Researcher: The target is an ATP-binding protein from Brevibacterium: MEIKIGITQSTREITVESDLDAQQLKELVDSALTNRTPLVLEDGQRRVVVPADSIAYVDSGPSTQGRVGFGIS

The starting binder is a nanobody, numbered sequentially along its chain: QVQLVESGGGSVQAGGSLRLSCAASGNTSKIDTMGWFRQGPGKEREGVASILILYGTPYYTDSVKGRFTISQDNAKNTIYLQMNSLKPEDTAMYFCAGRPAASLSLRHLEYYDYWGRGTQVTVSS

Predicted starting complex, target first:
Amino acid sequence: MEIKIGITQSTREITVESDLDAQQLKELVDSALTNRTPLVLEDGQRRVVVPADSIAYVDSGPSTQGRVGFGIS
Amino acid sequence: QVQLVESGGGSVQAGGSLRLSCAASGNTSKIDTMGWFRQGPGKEREGVASILILYGTPYYTDSVKGRFTISQDNAKNTIYLQMNSLKPEDTAMYFCAGRPAASLSLRHLEYYDYWGRGTQVTVSS
Repeated sequence: MEIKIGITQSTREITVESDLDAQQLKELVDSALTNRTPLVLEDGQRRVVVPADSIAYVDSGPSTQGRVGFGIS
Repeated sequence: QVQLVESGGGSVQAGGSLRLSCAASGNTSKIDTMGWFRQGPGKEREGVASILILYGTPYYTDSVKGRFTISQDNAKNTIYLQMNSLKPEDTAMYFCAGRPAASLSLRHLEYYDYWGRGTQVTVSS
């Protein structure tokens, strides 16, 4: 899945490709917020560490790299 | 300040089962995620399974899916690895690890802060 993380007080959005499913992602985000510990996601060689207080939103959807040959309106 | 102690290793024939335990002690409030890693003869240490402690959310490497089950008993500060349908390729030293972050990733062992000393699992053909 493609995961997008919004950062508080910033227009920047972090994009991560992950093999997590939606339930795993939800529980990870909930755990980070509840425990006030970082959310950590990894994308190949890229590692994304987001402090709990910096998470504005988390958005997920299908991988965009798998869209070759699909029409996008 | 955090100690992780593995137990339950041993020798078993292929097709058999073993259950590993990892007891955490000390300042365990600093552990959000725990996992099992293993190192076979002449191989690099690799991730096996992880669990998000707050929810019991599991994650597995592909080679153990359907055969291994990670679980927890939070009252005892303990996680388990139930290993069924064991294969000779599962022979390894198995290590328990923990990190103070919400992550199920089994990549990059350097991000796990706390490590046990390991327990040996040997699967004979």

Where does it sit?

Modeller: Its CDR2 loop lies along the target helix spanning Gln24 to Asn35, and CDR1 meets that helix's end. CDR3 reaches from the helix to the target strands carrying Val40, Glu42 and Arg47. All structures and binding effects here are computed, not measured, and may be mistaken.

Researcher: What happens with binder Asp32 to Asn, Pro100 to Ala and Tyr111 to Trp?

Modeller: Asp32 touches target Asn35 and hydrogen-bonds to Thr37, Pro100 grazes target Thr37 and Pro38, and Tyr111 hydrogen-bonds to target Arg47. Predicted affinity falls. Asn32 bonds to target Ser31, Asn35 and Thr37, while Trp111 rests against target Arg47 and Val49 without the hydrogen bond. CDR3 also loses contact with target Leu28, which may matter, but no single mutation can be blamed.

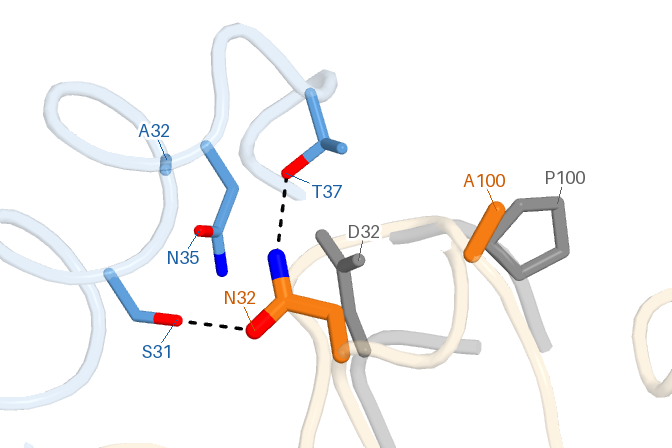
Asp32 to Asn and Pro100 to Ala, with old side chains gray, new ones orange, and target Ser31, Ala32, Asn35 and Thr37 blue. Only one of the repeated predictions is pictured each time, with dashes for its possible hydrogen bonds; the text counts only contacts that most of the models share.

Researcher: And Asp32 to Asn alone?

Modeller: Replacing just this partner of target Asn35 and Thr37 has a strongly negative predicted effect. No reliable binding arrangement emerges, so contacts cannot explain why such a similar side chain costs so much.

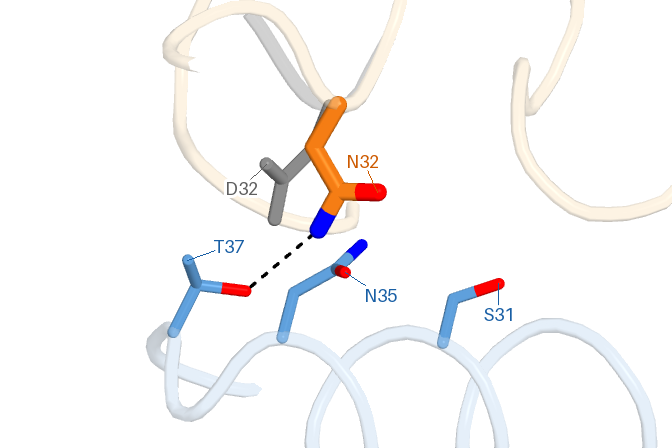
Asp32 to Asn, with target Ser31, Asn35 and Thr37.

Researcher: How about Leu52 to Ile, Leu104 to Gln and Ser105 to Thr?

Modeller: Leu52 lies against target Glu27, Leu28 and Ser31, Leu104 against target Gln24 and Leu28, and Ser105 hydrogen-bonds to target Glu42. The variant comes out far behind in the prediction and cannot be placed with confidence. A polar glutamine beside Leu28 may disrupt hydrophobic packing, though the other mutations could contribute.

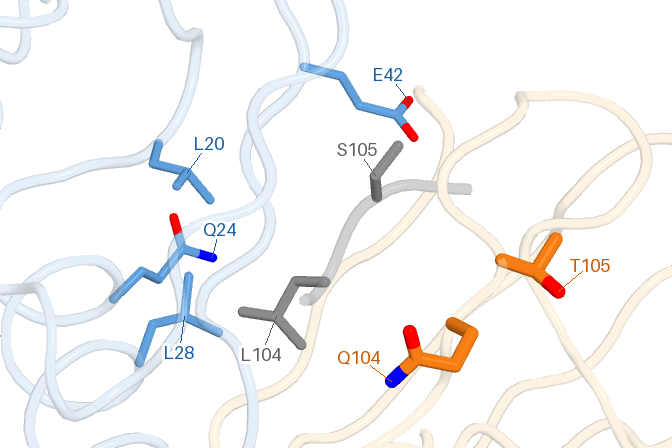
Leu104 to Gln and Ser105 to Thr, laid onto the earlier pose, with target Leu20, Gln24, Leu28 and Glu42.

Researcher: What does Leu54 to Gln do?

Modeller: Leu54, in CDR2, covers target Ser31 and Thr34. The variant underperforms in silico. Glutamine keeps both contacts and adds hydrogen bonds to target Ser31 and Asn35, which perhaps fail to repay the cost of stripping water from its amide.

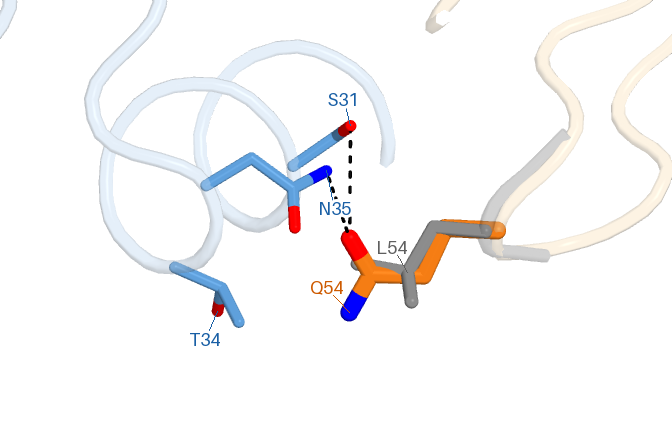
Leu54 to Gln, with target Ser31, Thr34 and Asn35.

Researcher: And Leu104 to Ile?

Modeller: Leu104 sits against target Gln24 and Leu28. Predicted affinity falls. Isoleucine keeps those neighbours and reaches target Leu20, but among other shifts, binder Pro58 loses its backbone hydrogen bond to Gln24. Branching nearer the backbone may nudge the binder out of its fit.

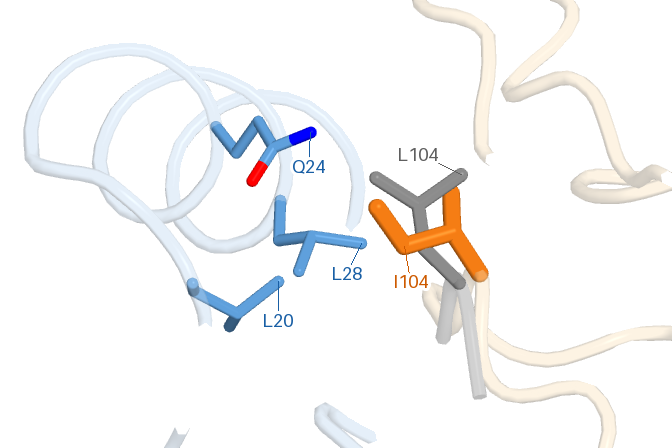
Leu104 to Ile, with target Leu20, Gln24 and Leu28.

Researcher: What about Ser105 to Gly?

Modeller: Ser105 touches and hydrogen-bonds to target Glu42. Predicted affinity rises, and this variant replaces the starting design as the baseline. Glycine only grazes Glu42, but binder Arg107 gains a backbone hydrogen bond to it, while binder Ser103 loses its bond to target Val40. Glycine's small size and flexibility may let the loop settle along the strand.

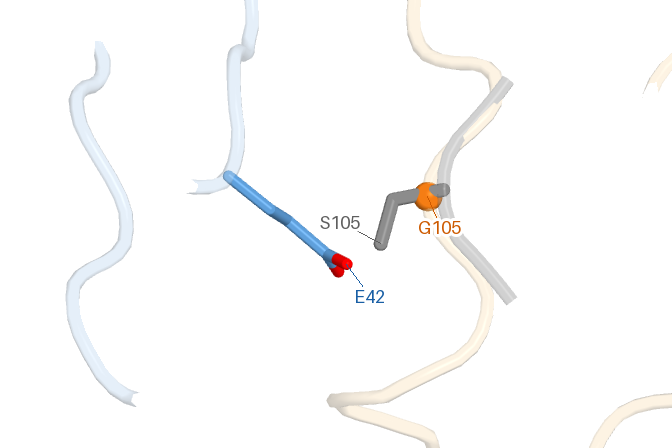
Ser105 to Gly, with target Glu42.

Researcher: From there, Arg99 to Tyr, Leu109 to Ala and Glu110 to His?

Modeller: Arg99 brushes target Val40, and the other two have no lasting target contact. The variant comes out ahead in the prediction, so all three join the baseline. Tyr99 hydrogen-bonds to target Arg47, while Ala109 and His110 stay unengaged. Removing a positive charge near Arg47 plausibly helps, but that contribution is not isolated.

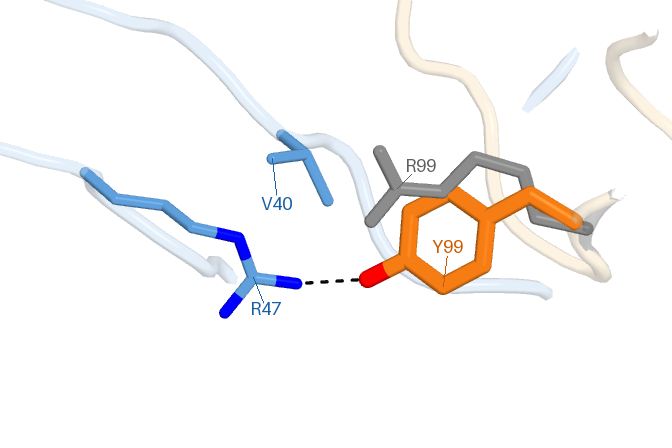
Arg99 to Tyr, with target Val40 and Arg47.

Researcher: How do Asp32 to Pro, Tyr55 to Val and Ser103 to Glu fare?

Modeller: Asp32 meets target Asn35 and Thr37, Tyr55 spans target Glu27, Asp30 and Ser31, and Ser103 touches target Val40. Predicted affinity falls steeply, leaving no dependable pose. Lost hydrogen bonding at 32, less helix coverage at 55, or a new negative charge near target Glu42 could each contribute.

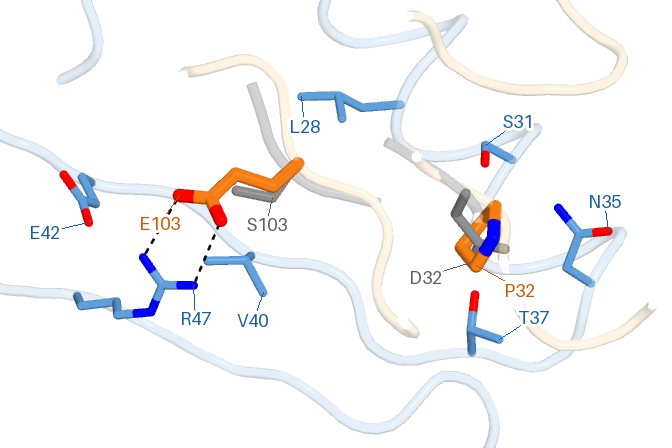
Ser103 to Glu and Asp32 to Pro, with target residues including Asn35, Thr37, Val40 and Glu42.

Researcher: And Tyr59 to Phe, Tyr99 to Glu and Tyr111 to Phe?

Modeller: Tyr59 hydrogen-bonds to target Asp19 and touches Leu20. Tyr99 bonds to target Arg47, and Tyr111 leans on it. The predicted effect is negative. Both phenylalanines keep their packing and Glu99 forms a salt bridge with Arg47, but position 59 loses its hydrogen bond. That hydroxyl may matter, although the mutations cannot be separated.

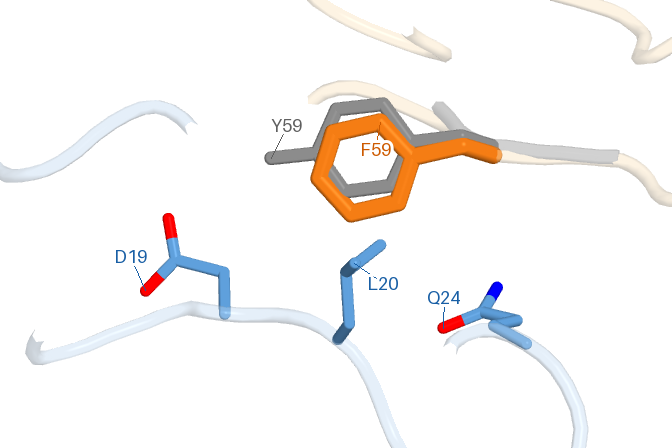
Tyr59 to Phe, with target Asp19, Leu20 and Gln24.

Researcher: What does Pro100 to Val do?

Modeller: Pro100 only skims target Thr37 and Pro38. The variant underperforms severely in silico, with no trustworthy placement. Proline restricts the backbone, so its role may be to shape CDR3.

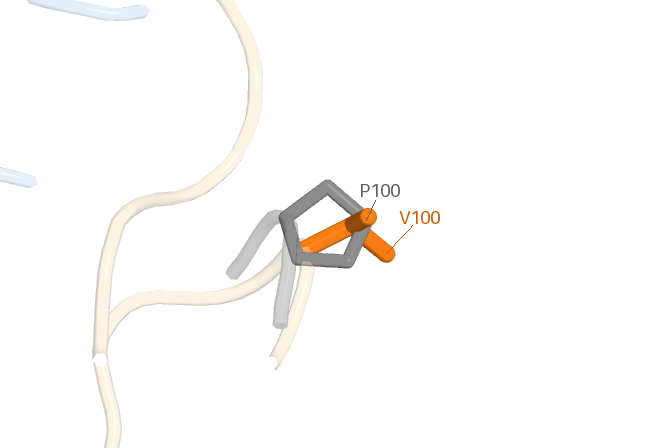
Pro100 to Val, with no target residue near enough to draw.

Researcher: What about Asp32 to Tyr?

Modeller: Asp32 contacts target Asn35 and hydrogen-bonds to Thr37. This comes out behind in the prediction. Tyrosine touches both but loses the bond, and binder Leu52, Ala102 and Leu104 each give up a helix contact, though Ala102 gains another. The ring may be too bulky for this polar spot.

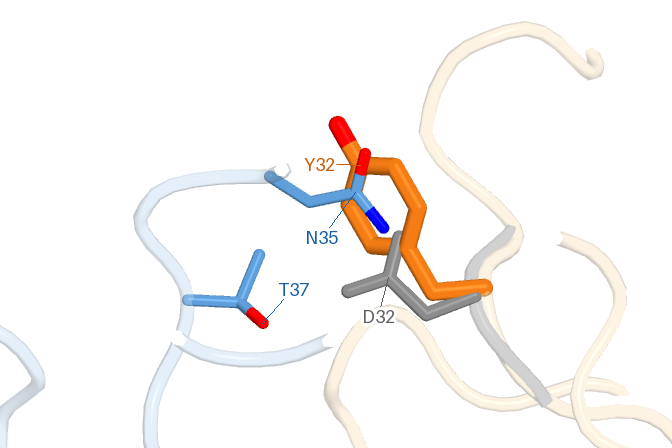
Asp32 to Tyr, with target Asn35 and Thr37.

Researcher: And Arg107 to Lys?

Modeller: Arg107 bonds through its backbone to target Glu42 and also hydrogen-bonds to the backbone of target Gly44. Predicted affinity is about unchanged, and the baseline keeps arginine. Lysine retains the Glu42 contacts and drops Gly44, suggesting the latter is dispensable.

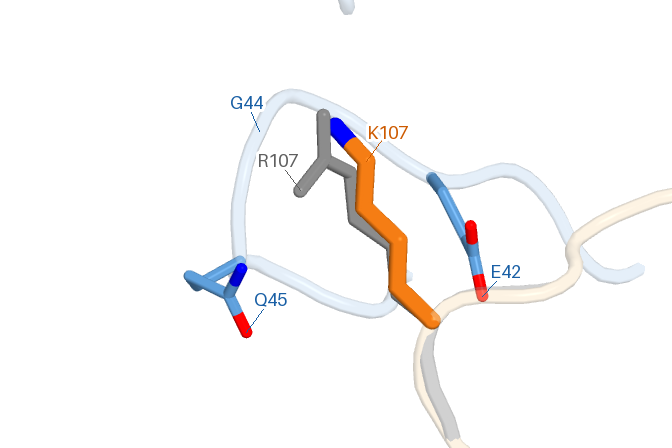
Arg107 to Lys, with target Glu42, Gly44 and Gln45.

Researcher: How about Tyr112 to Trp?

Modeller: Tyr112, in CDR3, makes no persistent contact with the target. The variant outperforms the baseline in silico and takes its place. Tryptophan makes none either, so contacts do not explain the gain. It might support the loop's shape.

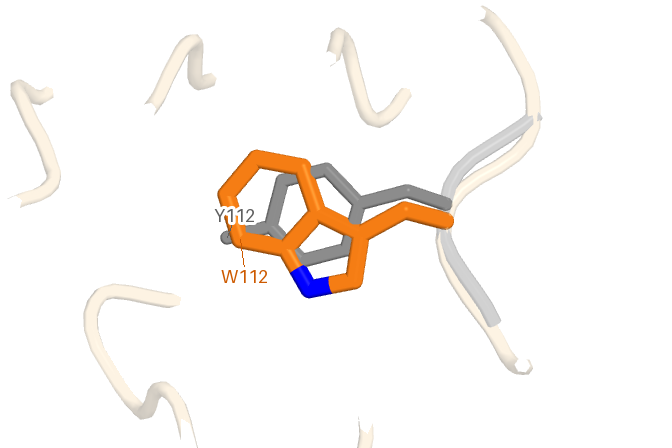
Tyr112 to Trp, with no target residue near enough to draw.

Researcher: What happens with Leu52 to Gln, Tyr55 to Arg and His108 to Gln?

Modeller: Leu52 and Tyr55 together cover target Glu27, Leu28, Asp30 and Ser31. His108 nestles against target Glu42, Gln45 and Arg47. Predicted affinity falls sharply. Gln52 hydrogen-bonds to target Ser31 and Arg55 forms a salt bridge with target Asp30, but both cover less helix, and Gln108 keeps only the bond to the Gln45 backbone. The new polar links probably cannot replace the combined loss of packing.

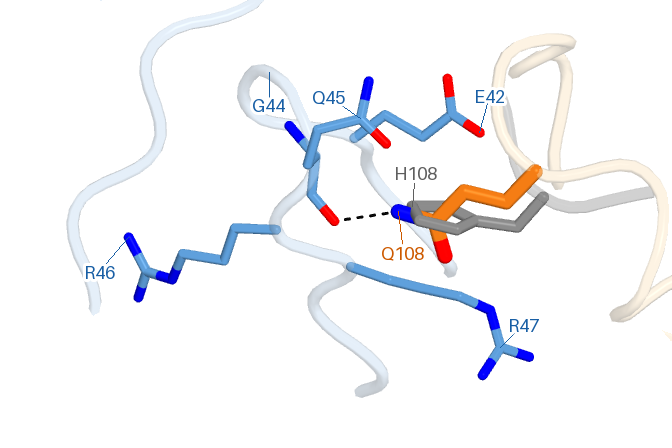
His108 to Gln, with target residues including Glu42, Gln45 and Arg47.

Researcher: And Gly105 to Arg?

Modeller: Gly105 scarcely meets target Glu42. The predicted effect is strongly negative. Arginine forms a salt bridge with target Asp19 and bonds to the Glu42 backbone, but binder Leu106 loses its backbone bond to Glu42, and binder Arg107 its packing there. As glycine also beats serine, a side chain here may hinder the loop's approach.

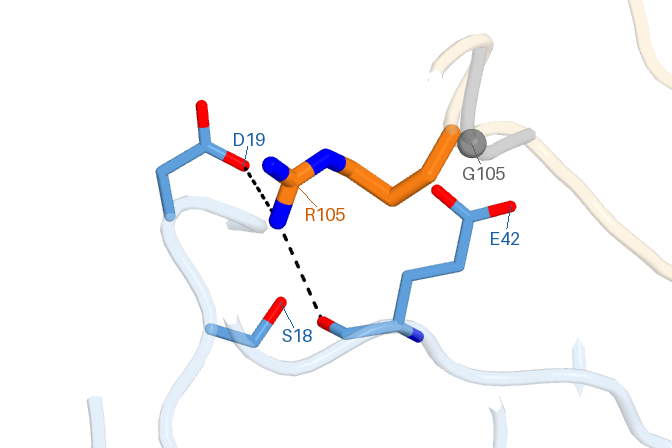
Gly105 to Arg, with target Ser18, Asp19 and Glu42.

Researcher: What about Pro58 to Ile, Leu106 to Phe and Tyr111 to Phe?

Modeller: Pro58 and Leu106 make backbone hydrogen bonds to target Gln24 and Glu42 respectively, and Tyr111 rests on target Arg47. The variant comes out far behind in the prediction. All those contacts survive, so they leave the drop unexplained. Altered loop shape is one possibility.

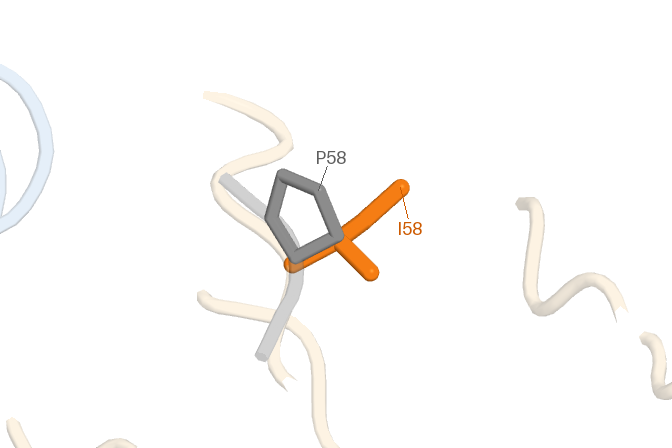
Pro58 to Ile, with no target residue near enough to draw.

Researcher: And Asp32 to Thr?

Modeller: In this baseline, Asp32 hydrogen-bonds to target Asn35 and Thr37. The prediction is roughly level, so aspartate stays. Threonine keeps both bonds and touches target Ser31, while CDR2 loses contact with that serine. Negative charge therefore seems unnecessary, although the asparagine result suggests polarity alone is not enough.

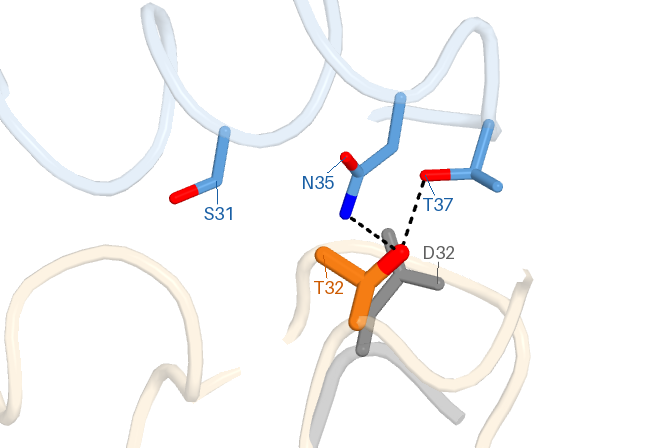
Asp32 to Thr, with target Ser31, Asn35 and Thr37.

Researcher: Which design is best overall?

Modeller: The one carrying Arg99 to Tyr, Ser105 to Gly, Leu109 to Ala, Glu110 to His and Tyr112 to Trp. It is far ahead of the start in the prediction, with a confidently modelled interface: QVQLVESGGGSVQAGGSLRLSCAASGNTSKIDTMGWFRQGPGKEREGVASILILYGTPYYTDSVKGRFTISQDNAKNTIYLQMNSLKPEDTAMYFCAGYPAASLGLRHAHYWDYWGRGTQVTVSS

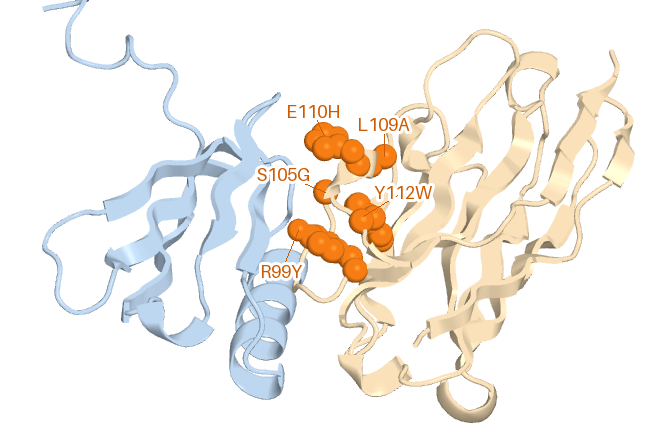
The final complex, with the target pale blue, the binder pale orange and side chains that differ from the start as orange spheres.

Researcher: So what does this target want from a binder?

Modeller: Along the target helix, the predictions favor hydrophobic and aromatic coverage from binder Leu52, Leu54, Tyr55 and Leu104. Hydrogen bonds flank that patch: binder Tyr59 to target Asp19, and aspartate or threonine at binder position 32 to target Asn35 and Thr37.

Along the strands, they favor a close-fitting CDR3. Binder Ala102 pairs its backbone with target Pro38 and Val40, while binder Leu106 and Arg107 make backbone bonds to target Glu42, with lysine also tolerated at 107. The rings of binder Tyr99, His108 and Tyr111 gather around target Arg47. Binder Pro100, Gly105 and Trp112 are preferred despite little or no contact, perhaps for loop shape.

The predictions argue against bulk at binder position 105, valine at 100, isoleucine at 104, asparagine or tyrosine at 32, and trading helix packing for extra hydrogen bonds or salt bridges.